# Antibody Fv variants against a Terrabacteria group toxin

Target toxin: MPFGDVVVDPRVSKRHPDVSEHSVHVAWSNVVRFMPREGTDPLRYVAVGYDERGRLLEMVAVLDESDRWHVFHAMKATPKVLHELMLL

Starting Fv, numbered sequentially along each chain: VH: QVQLVQSGAEVKKPGASVKVSCKASGYTFTDLAINWVRQAPGQGLEWMGEIIIKNNPTYYDEKFQGRVTMTRDTSISTAYMELSRLRSDDTAVYYCARGDEEEDFHPAYWGQGTTVTVSS VL: DIQMTQSPSFLSASVGDRVTITCRASQSILTVLAWYQQKPEKAPKRLIYKASTLSSGVPSRFSGSGSGTEFTLTISSLQPEDFATYYCQQLYSDLSTFGQGTKLEIK

Predicted starting complex, target first:
Amino acid sequence: MPFGDVVVDPRVSKRHPDVSEHSVHVAWSNVVRFMPREGTDPLRYVAVGYDERGRLLEMVAVLDESDRWHVFHAMKATPKVLHELMLL
Amino acid sequence: QVQLVQSGAEVKKPGASVKVSCKASGYTFTDLAINWVRQAPGQGLEWMGEIIIKNNPTYYDEKFQGRVTMTRDTSISTAYMELSRLRSDDTAVYYCARGDEEEDFHPAYWGQGTTVTVSS
Amino acid sequence: DIQMTQSPSFLSASVGDRVTITCRASQSILTVLAWYQQKPEKAPKRLIYKASTLSSGVPSRFSGSGSGTEFTLTISSLQPEDFATYYCQQLYSDLSTFGQGTKLEIK
């Protein structure tokens, strides 16, 4: 369960117009699985969680200097990310 | 007056590396990502990757994974693309580009291009 | 990767013609598509973003439409300065792709 405040990058809803900033905030509060992507710099974290519509969203974030989660990628969860998170 | 000014042309041997710079002005450098796109002679546009300047995450096309590194120096508003283990088919014009501030991250502002020639 | 396929690859037309260029995505990209014009030895110029929104300073004879997997760029009355190569780009995926291009030449 990731602890801390969340900042959603504006690119998320521009790249995925069906995913709002609100959807990401809700999905982050409902995280099912959260794991680091080893070898990335800055260290990236991959998570999946349920949004306000019951959709499972995949999210990628980094922890900023103020210990906030900067979510810069979010969309409906893909099989690839579910495999990465050991949920398939 | 958004400007992206790239470093000059490079001639390299196969196996070498090249590092192209892209100096940004006329906007807050950390607000937007920088994309790198190349174009071989007579060929189409090829997206190489992007760097999110604010927190430094990168995305690379799989064709370049392991050979490309995109970085930035926020103190001088400059982005860099380094391509290693050069081959003759890496001969191309390399562009940096960014989206506009208000609407979209699709590249709207392009640098002038940097010609990289890889020859024996 | 999401593959972007343009058609036609090559188009010959006369000044005043109505020209349509199509771009097809291998999977839905919603409306996250841009169109570019490129003249020889110049950087590309963005014409359209969000599939249908005209970039600032682009003439109104250019228009875009489509969503999902099929997109079109239309030039309503071709002008001499419109002879160029046109590209579509998707940024729906975190790994962006360009179409292969459509070269528009004078008949």

Every structure and binding outcome here was computed rather than measured.

## Trial 1: VH P57V

Following VH P57V, the target was predicted to be bound far better than by the starting design. In CDR-H2, the proline had rested against target F72; valine kept that contact and also reached target P42. A small branched side chain may fit this hydrophobic patch better, or removing proline may have relaxed the loop. This variant became the reference, the design on which further edits were made.

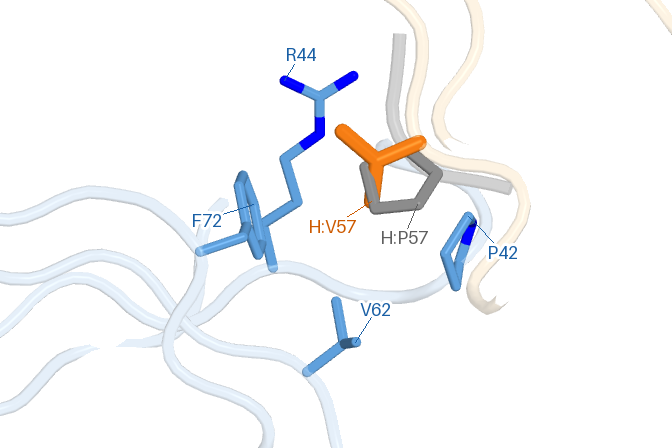
VH P57V, with the old side chain in gray, the new one in orange, and target P42, R44, V62 and F72 in blue. The close-ups each come from a single predicted structure, whose polar contacts are dashed; the text goes by what most predictions agree on, which may be fewer bonds.

## Trial 2: VH N56F and VL Y92D

With VH N56F and VL Y92D in place, the modelled binder fell far short of the reference. The phenylalanine settled against target P42, which the asparagine had only grazed. In CDR-L3, however, aspartate lost the tyrosine's packing and backbone hydrogen bond with target H16, and VL V32 came away from target R15 and P17. Losing the ring probably loosened the VL side, though neither edit was tested alone.

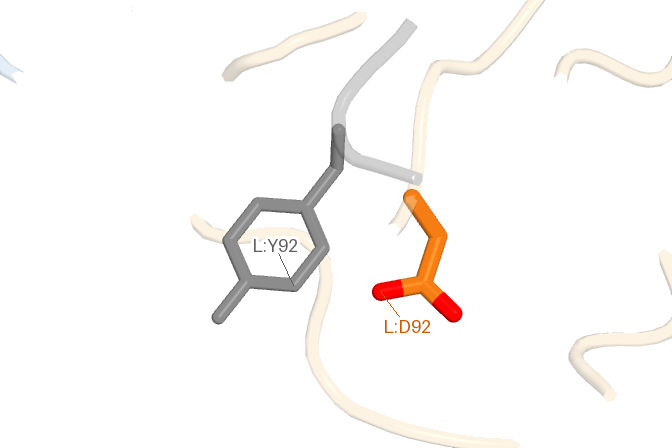
VL Y92D, with the old binder laid onto the new pose and no target residue near enough to draw.

## Trial 3: VH F105D and VH H106Y

For VH F105D with VH H106Y, the prediction was much better binding. In CDR-H3, the phenylalanine had lain against target K14 and R15. Aspartate instead packed against target R11 and formed a salt bridge with R15, a plausible match for this basic helix. Neither residue at VH 106 made a steady target contact, but an indirect contribution could not be excluded. Both edits were carried into the reference.

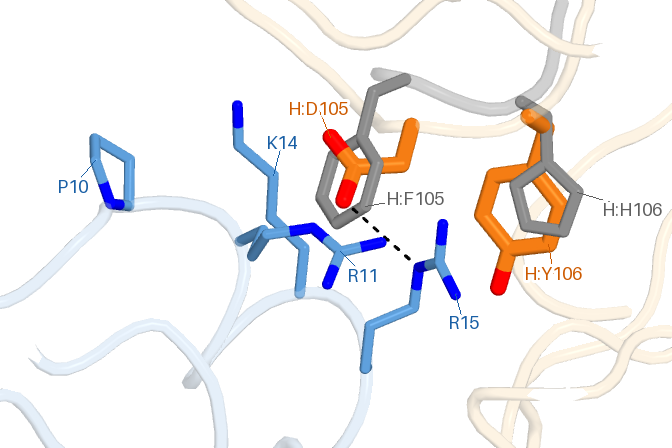
VH F105D and VH H106Y with target P10, R11, K14 and R15.

## Trial 4: VH T58L

As for VH T58L, the binder ended up far worse in predicted binding. The backbone hydrogen bond from this CDR-H2 position to target R44 survived, while VH K54 lost target H70 and VH V57 lost target P42. Threonine's small, beta-branched side chain may help set the local backbone shape.

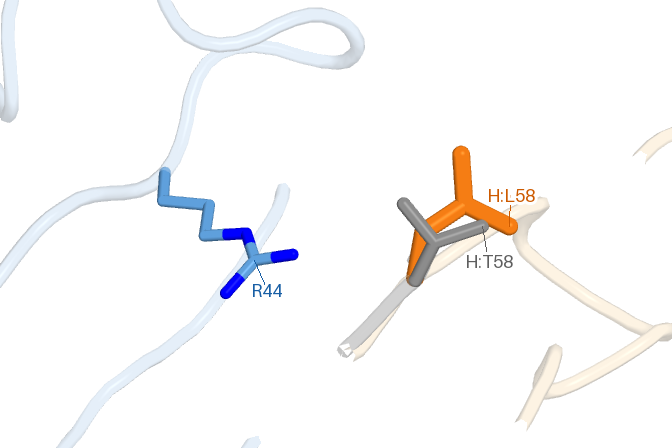
VH T58L beside target R44.

## Trial 5: VL V32Q and VL D94Y

After VL V32Q and VL D94Y, the target was expected to be held far more weakly than by the reference. The CDR-L1 valine had packed against target R15 and P17, and the CDR-L3 aspartate had hydrogen-bonded to target H73. The variant could not be placed reliably, so there were no trustworthy new contacts to explain the drop.

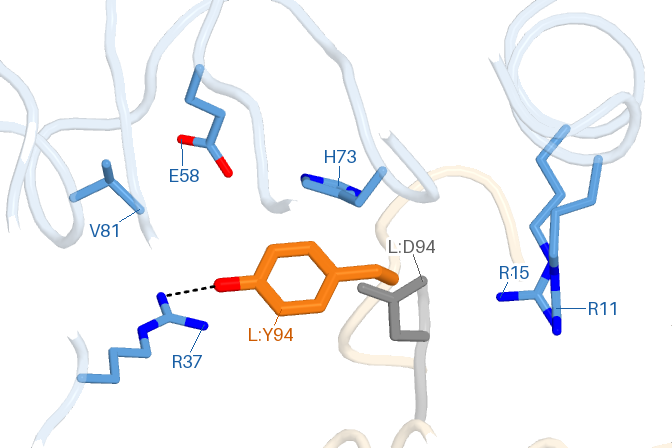
VL D94Y with target residues including R11, R15 and H73.

## Trial 6: VL L30R and VL S93Q

Carrying VL L30R and VL S93Q, the binder was predicted to underperform the reference by a wide margin. In CDR-L1, leucine had only brushed target P17 and D18, whereas arginine formed a salt bridge with D18. The glutamine made a backbone hydrogen bond to target R15, which serine had hardly touched. These apparent gains did not account for the result.

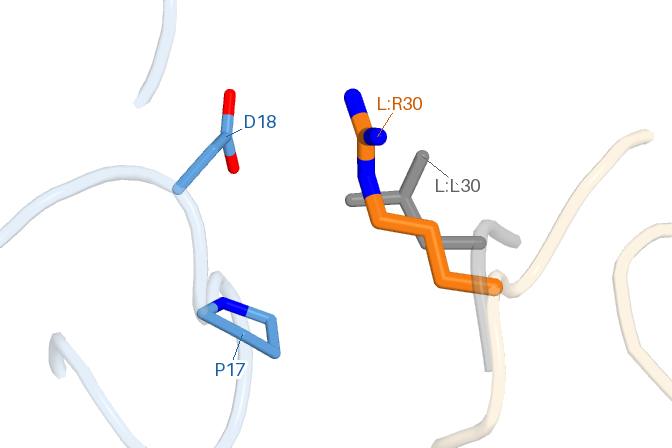
VL L30R near target P17 and D18.

## Trial 7: VH V57P and VL L30F

The computed verdict on VH V57P with VL L30F was much weaker binding. The restored proline kept target F72 but exchanged target P42 for V62, and the phenylalanine stayed at the margin, skimming target D18. Given trial 1, giving up the valine probably explained much of the loss.

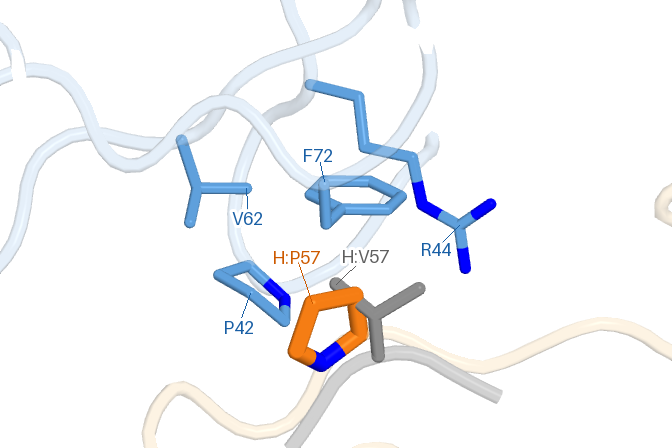
VH V57P with target P42, R44, V62 and F72.

## Trial 8: VL V32I

VL V32I left the binder with far poorer predicted binding than the reference. Valine had touched both R15 and P17 on the target; isoleucine retained only P17. Since the edit added just a methylene group, the fit at the end of the target helix seemed to leave little spare room.

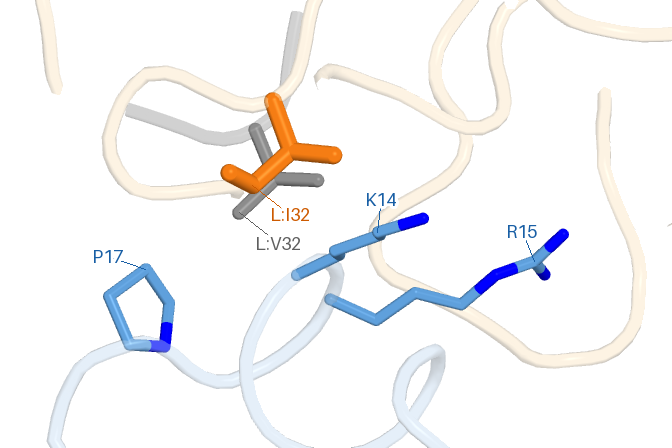
VL V32I beside target K14, R15 and P17.

## Trial 9: VH I52L and VH N55H

Following VH I52L and VH N55H, the target was predicted to be bound about as well as by the reference. Leucine took over isoleucine's packing against target R11 and F72. Histidine preserved asparagine's contacts with target V62 and H70, including the hydrogen bond to H70, and added D64. Both CDR-H2 replacements appeared to do much the same job as the originals, and neither was carried forward.

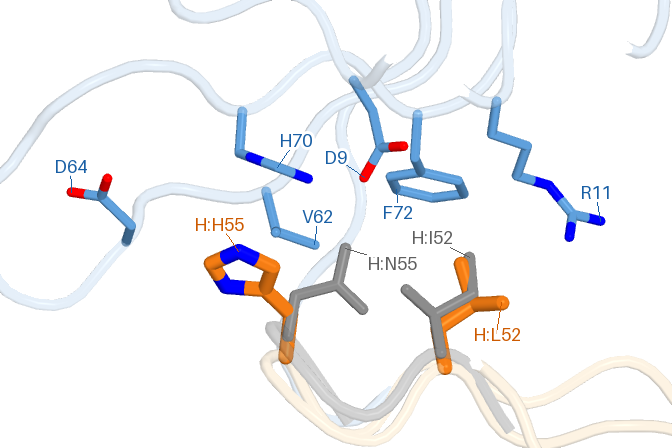
VH I52L and VH N55H with target D9, R11, V62, D64, H70 and F72.

## Trial 10: VH V57L and VH T58N

With VH V57L and VH T58N in place, modelled binding dropped far below that of the reference. Leucine added target V62 to valine's contacts, and asparagine kept the backbone hydrogen bond to target R44. Nearby, VH I52 lost target F72 and VH K54 lost target H70. Either the longer side chain or the missing threonine could have shifted the loop.

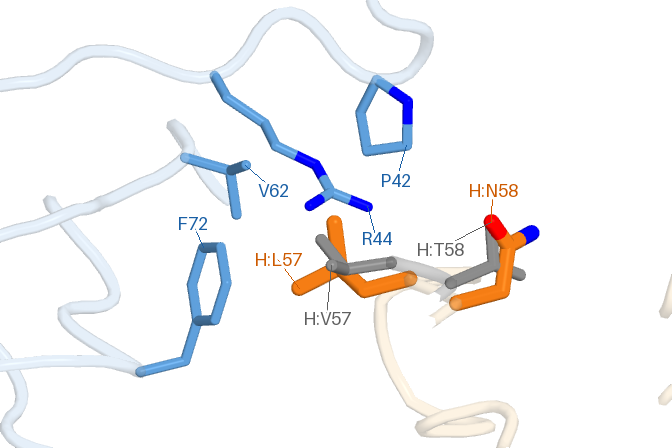
VH V57L and VH T58N with target P42, R44, V62 and F72.

## Trial 11: VH V57M

For VH V57M, the prediction was far worse binding. Methionine reached target R44 and V62 as well as P42 and F72, but VH I52, K54 and N55 lost their packing against target F72, H70 and V62, respectively. As with leucine, a longer side chain seemed to gain contacts at its neighbours' expense.

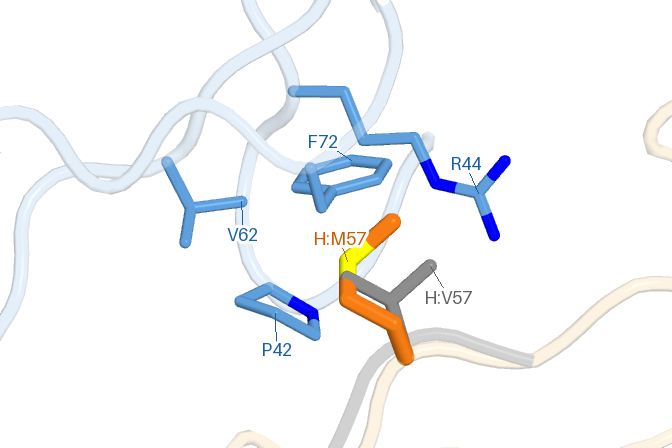
VH V57M among target P42, R44, V62 and F72.

## Trial 12: VH Y59W

As for VH Y59W, predicted binding ended up worse than the reference's. Tryptophan maintained the CDR-H2 tyrosine's contact with target F72 and extended to target R11. The contacts gave no clear reason for the decline, although the larger ring may have been harder to accommodate.

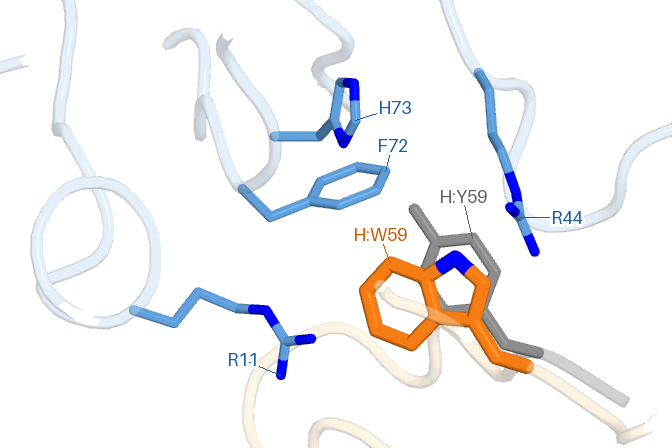
VH Y59W with target R11, R44, F72 and H73.

## Trial 13: VH V57L and VL D94L

After VH V57L and VL D94L, the target was expected to be bound much less well. Valine had sat against target P42 and F72, and aspartate had hydrogen-bonded to target H73, which a leucine side chain cannot do. No dependable pose emerged, leaving the cause unresolved.

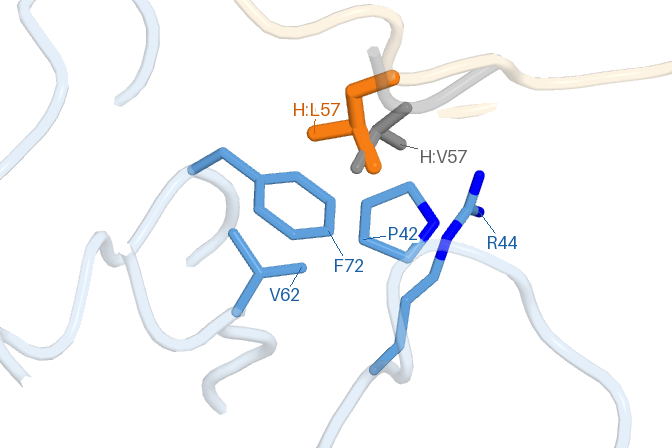
VH V57L with target P42, R44, V62 and F72.

## Trial 14: VL L30R and VL V32Q

With VL L30R and VL V32Q, the binder was predicted to trail far behind the reference. The leucine had been peripheral, while the valine had packed against target R15 and P17. As in trial 5, which shared VL V32Q, the binder's placement was uncertain. A longer, polar residue may suit VL 32 poorly, but that edit was never isolated.

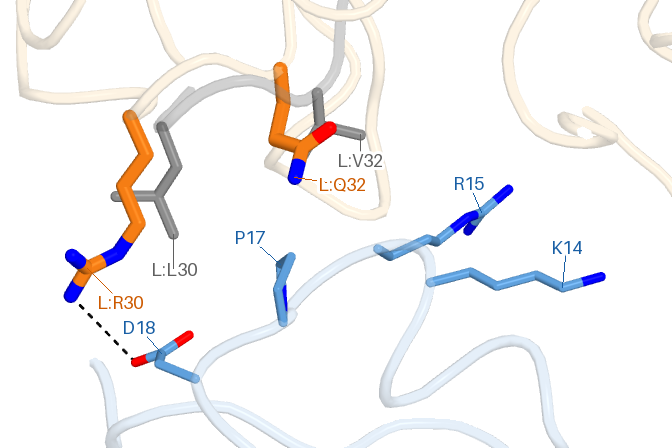
VL L30R and VL V32Q with target K14, R15, P17 and D18.

## Trial 15: VH Y59D and VH D104Y

The computed result for VH Y59D with VH D104Y was far weaker binding. At VH 59, aspartate traded the ring's packing against target F72 for a salt bridge with target R44. At VH 104, tyrosine lost even the aspartate's glancing contact with target K14. The new charge pair may have been poor compensation for the aromatic contact, and removing an acid near the basic helix may also have hurt.

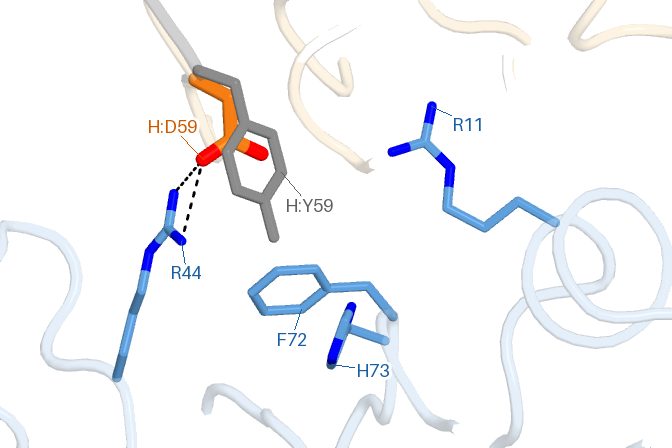
VH Y59D with target R11, R44, F72 and H73.

## Trial 16: VH I52E and VH D104Y

VH I52E and VH D104Y left the binder much worse off in predicted binding. Glutamate gave up isoleucine's packing against target R11 and F72 and brought a negative charge close to target D9. The tyrosine, like the aspartate before it, scarcely met target K14. Repulsion and lost packing were plausible causes, though VH D104Y may have contributed.

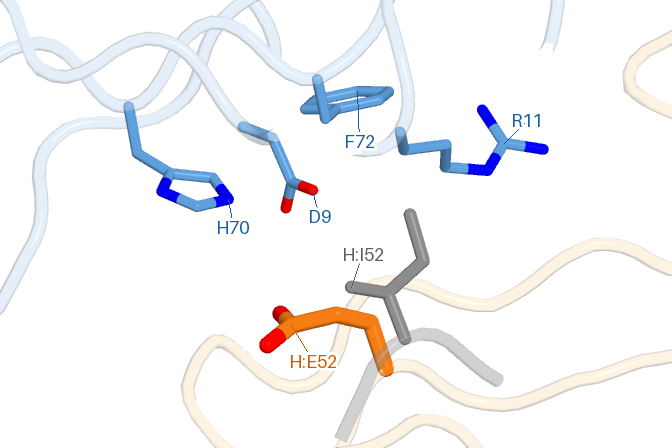
VH I52E with target D9, R11, H70 and F72.

## Trial 17: VH T58Q and VL Y92W

Following VH T58Q and VL Y92W, the target was predicted to be bound less well than by the reference. Tryptophan kept the tyrosine's interactions with target H16, added a hydrogen bond there and reached target M75. Glutamine retained the backbone bond to target R44, but VH K54 and V57 lost the same contacts as in trial 4. Replacing the threonine may have outweighed any benefit from the larger ring.

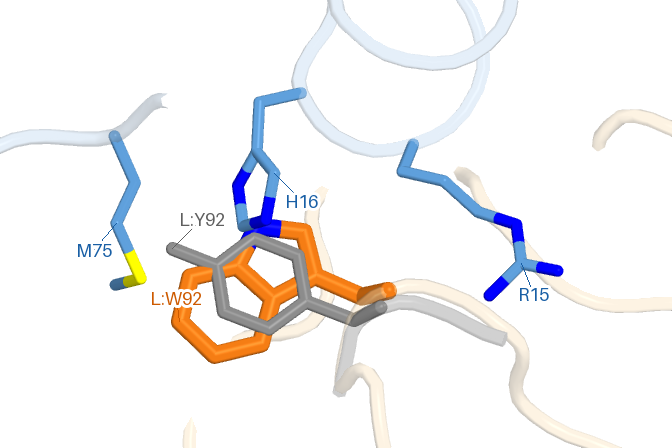
VL Y92W beside target R15, H16 and M75.

## Trial 18: VH N55I and VH D105I

With VH N55I and VH D105I in place, the binder was predicted to outbind the reference. At VH 55, isoleucine lost the hydrogen bond to target H70 but packed against target V62, H70 and now F72. At VH 105, isoleucine gave up the salt bridge to target R15 and lay along R11, K14 and R15. Meanwhile, VH D104 formed a salt bridge with target K14, and VL D94 with target R15. Broader packing, with neighbours pairing the charges, could explain the gain, though the edits' shares were unknown. Both were kept.

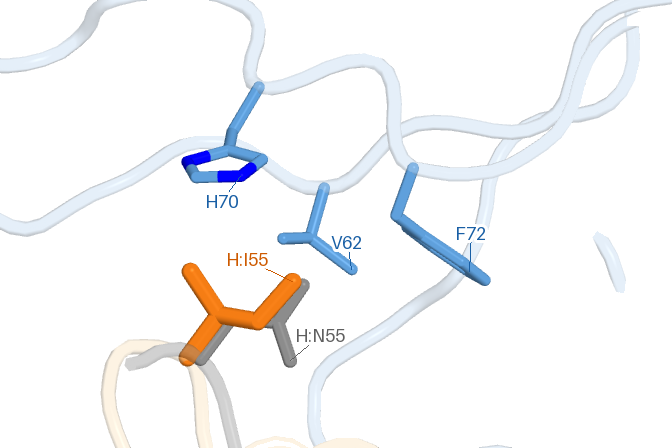
VH N55I against target V62, H70 and F72.

## The combined edits: VH N55I, P57V, F105I and H106Y

The trial 18 variant ranked highest in the series, with a confidently modelled interface and far better predicted binding than the start.

Final Fv: VH: QVQLVQSGAEVKKPGASVKVSCKASGYTFTDLAINWVRQAPGQGLEWMGEIIIKINVTYYDEKFQGRVTMTRDTSISTAYMELSRLRSDDTAVYYCARGDEEEDIYPAYWGQGTTVTVSS VL: DIQMTQSPSFLSASVGDRVTITCRASQSILTVLAWYQQKPEKAPKRLIYKASTLSSGVPSRFSGSGSGTEFTLTISSLQPEDFATYYCQQLYSDLSTFGQGTKLEIK

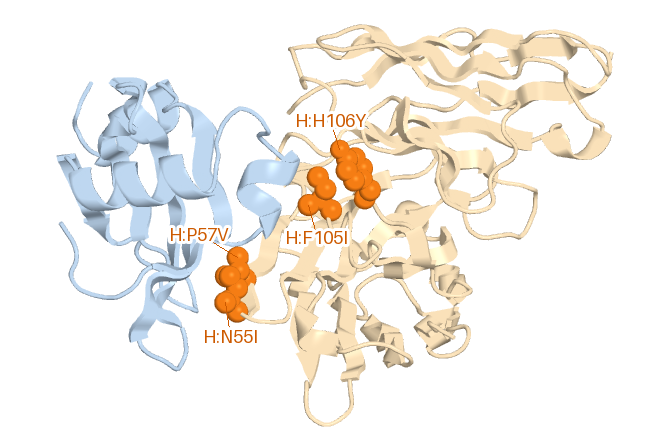
The final complex, with the target in pale blue, the binder in pale orange and the side chains that differ from the start as orange spheres.

## What this target wants from a binder

Against the target strands bearing V62, H70 and F72, the predictions favored closely fitting hydrophobic side chains in CDR-H2: VH I52, I55, V57 and Y59. Valine at VH 57 had the clearest support, beating both proline and methionine in single edits. Threonine was preferred at VH 58, even though its bond to target R44 ran through the backbone.

Along the target helix bearing R11, K14 and R15, they favored acids at VH E50, VH D104 and VL D94, with a compact residue at VH 105. Aspartate and isoleucine each featured there in an improvement, always alongside another edit. Around target R15, H16 and P17, they favored a small valine at VL 32 and an aromatic at VL 92, with backbone hydrogen bonds from CDR-L3.

The predictions argued against extra bulk at VH 57, VH 59 and VL 32. Less directly, from paired edits, they disfavored replacing VL D94 or putting acids in place of VH I52, VH Y59 or VL Y92. An added contact or salt bridge was a poor guide to predicted binding, especially when existing packing was lost to make it.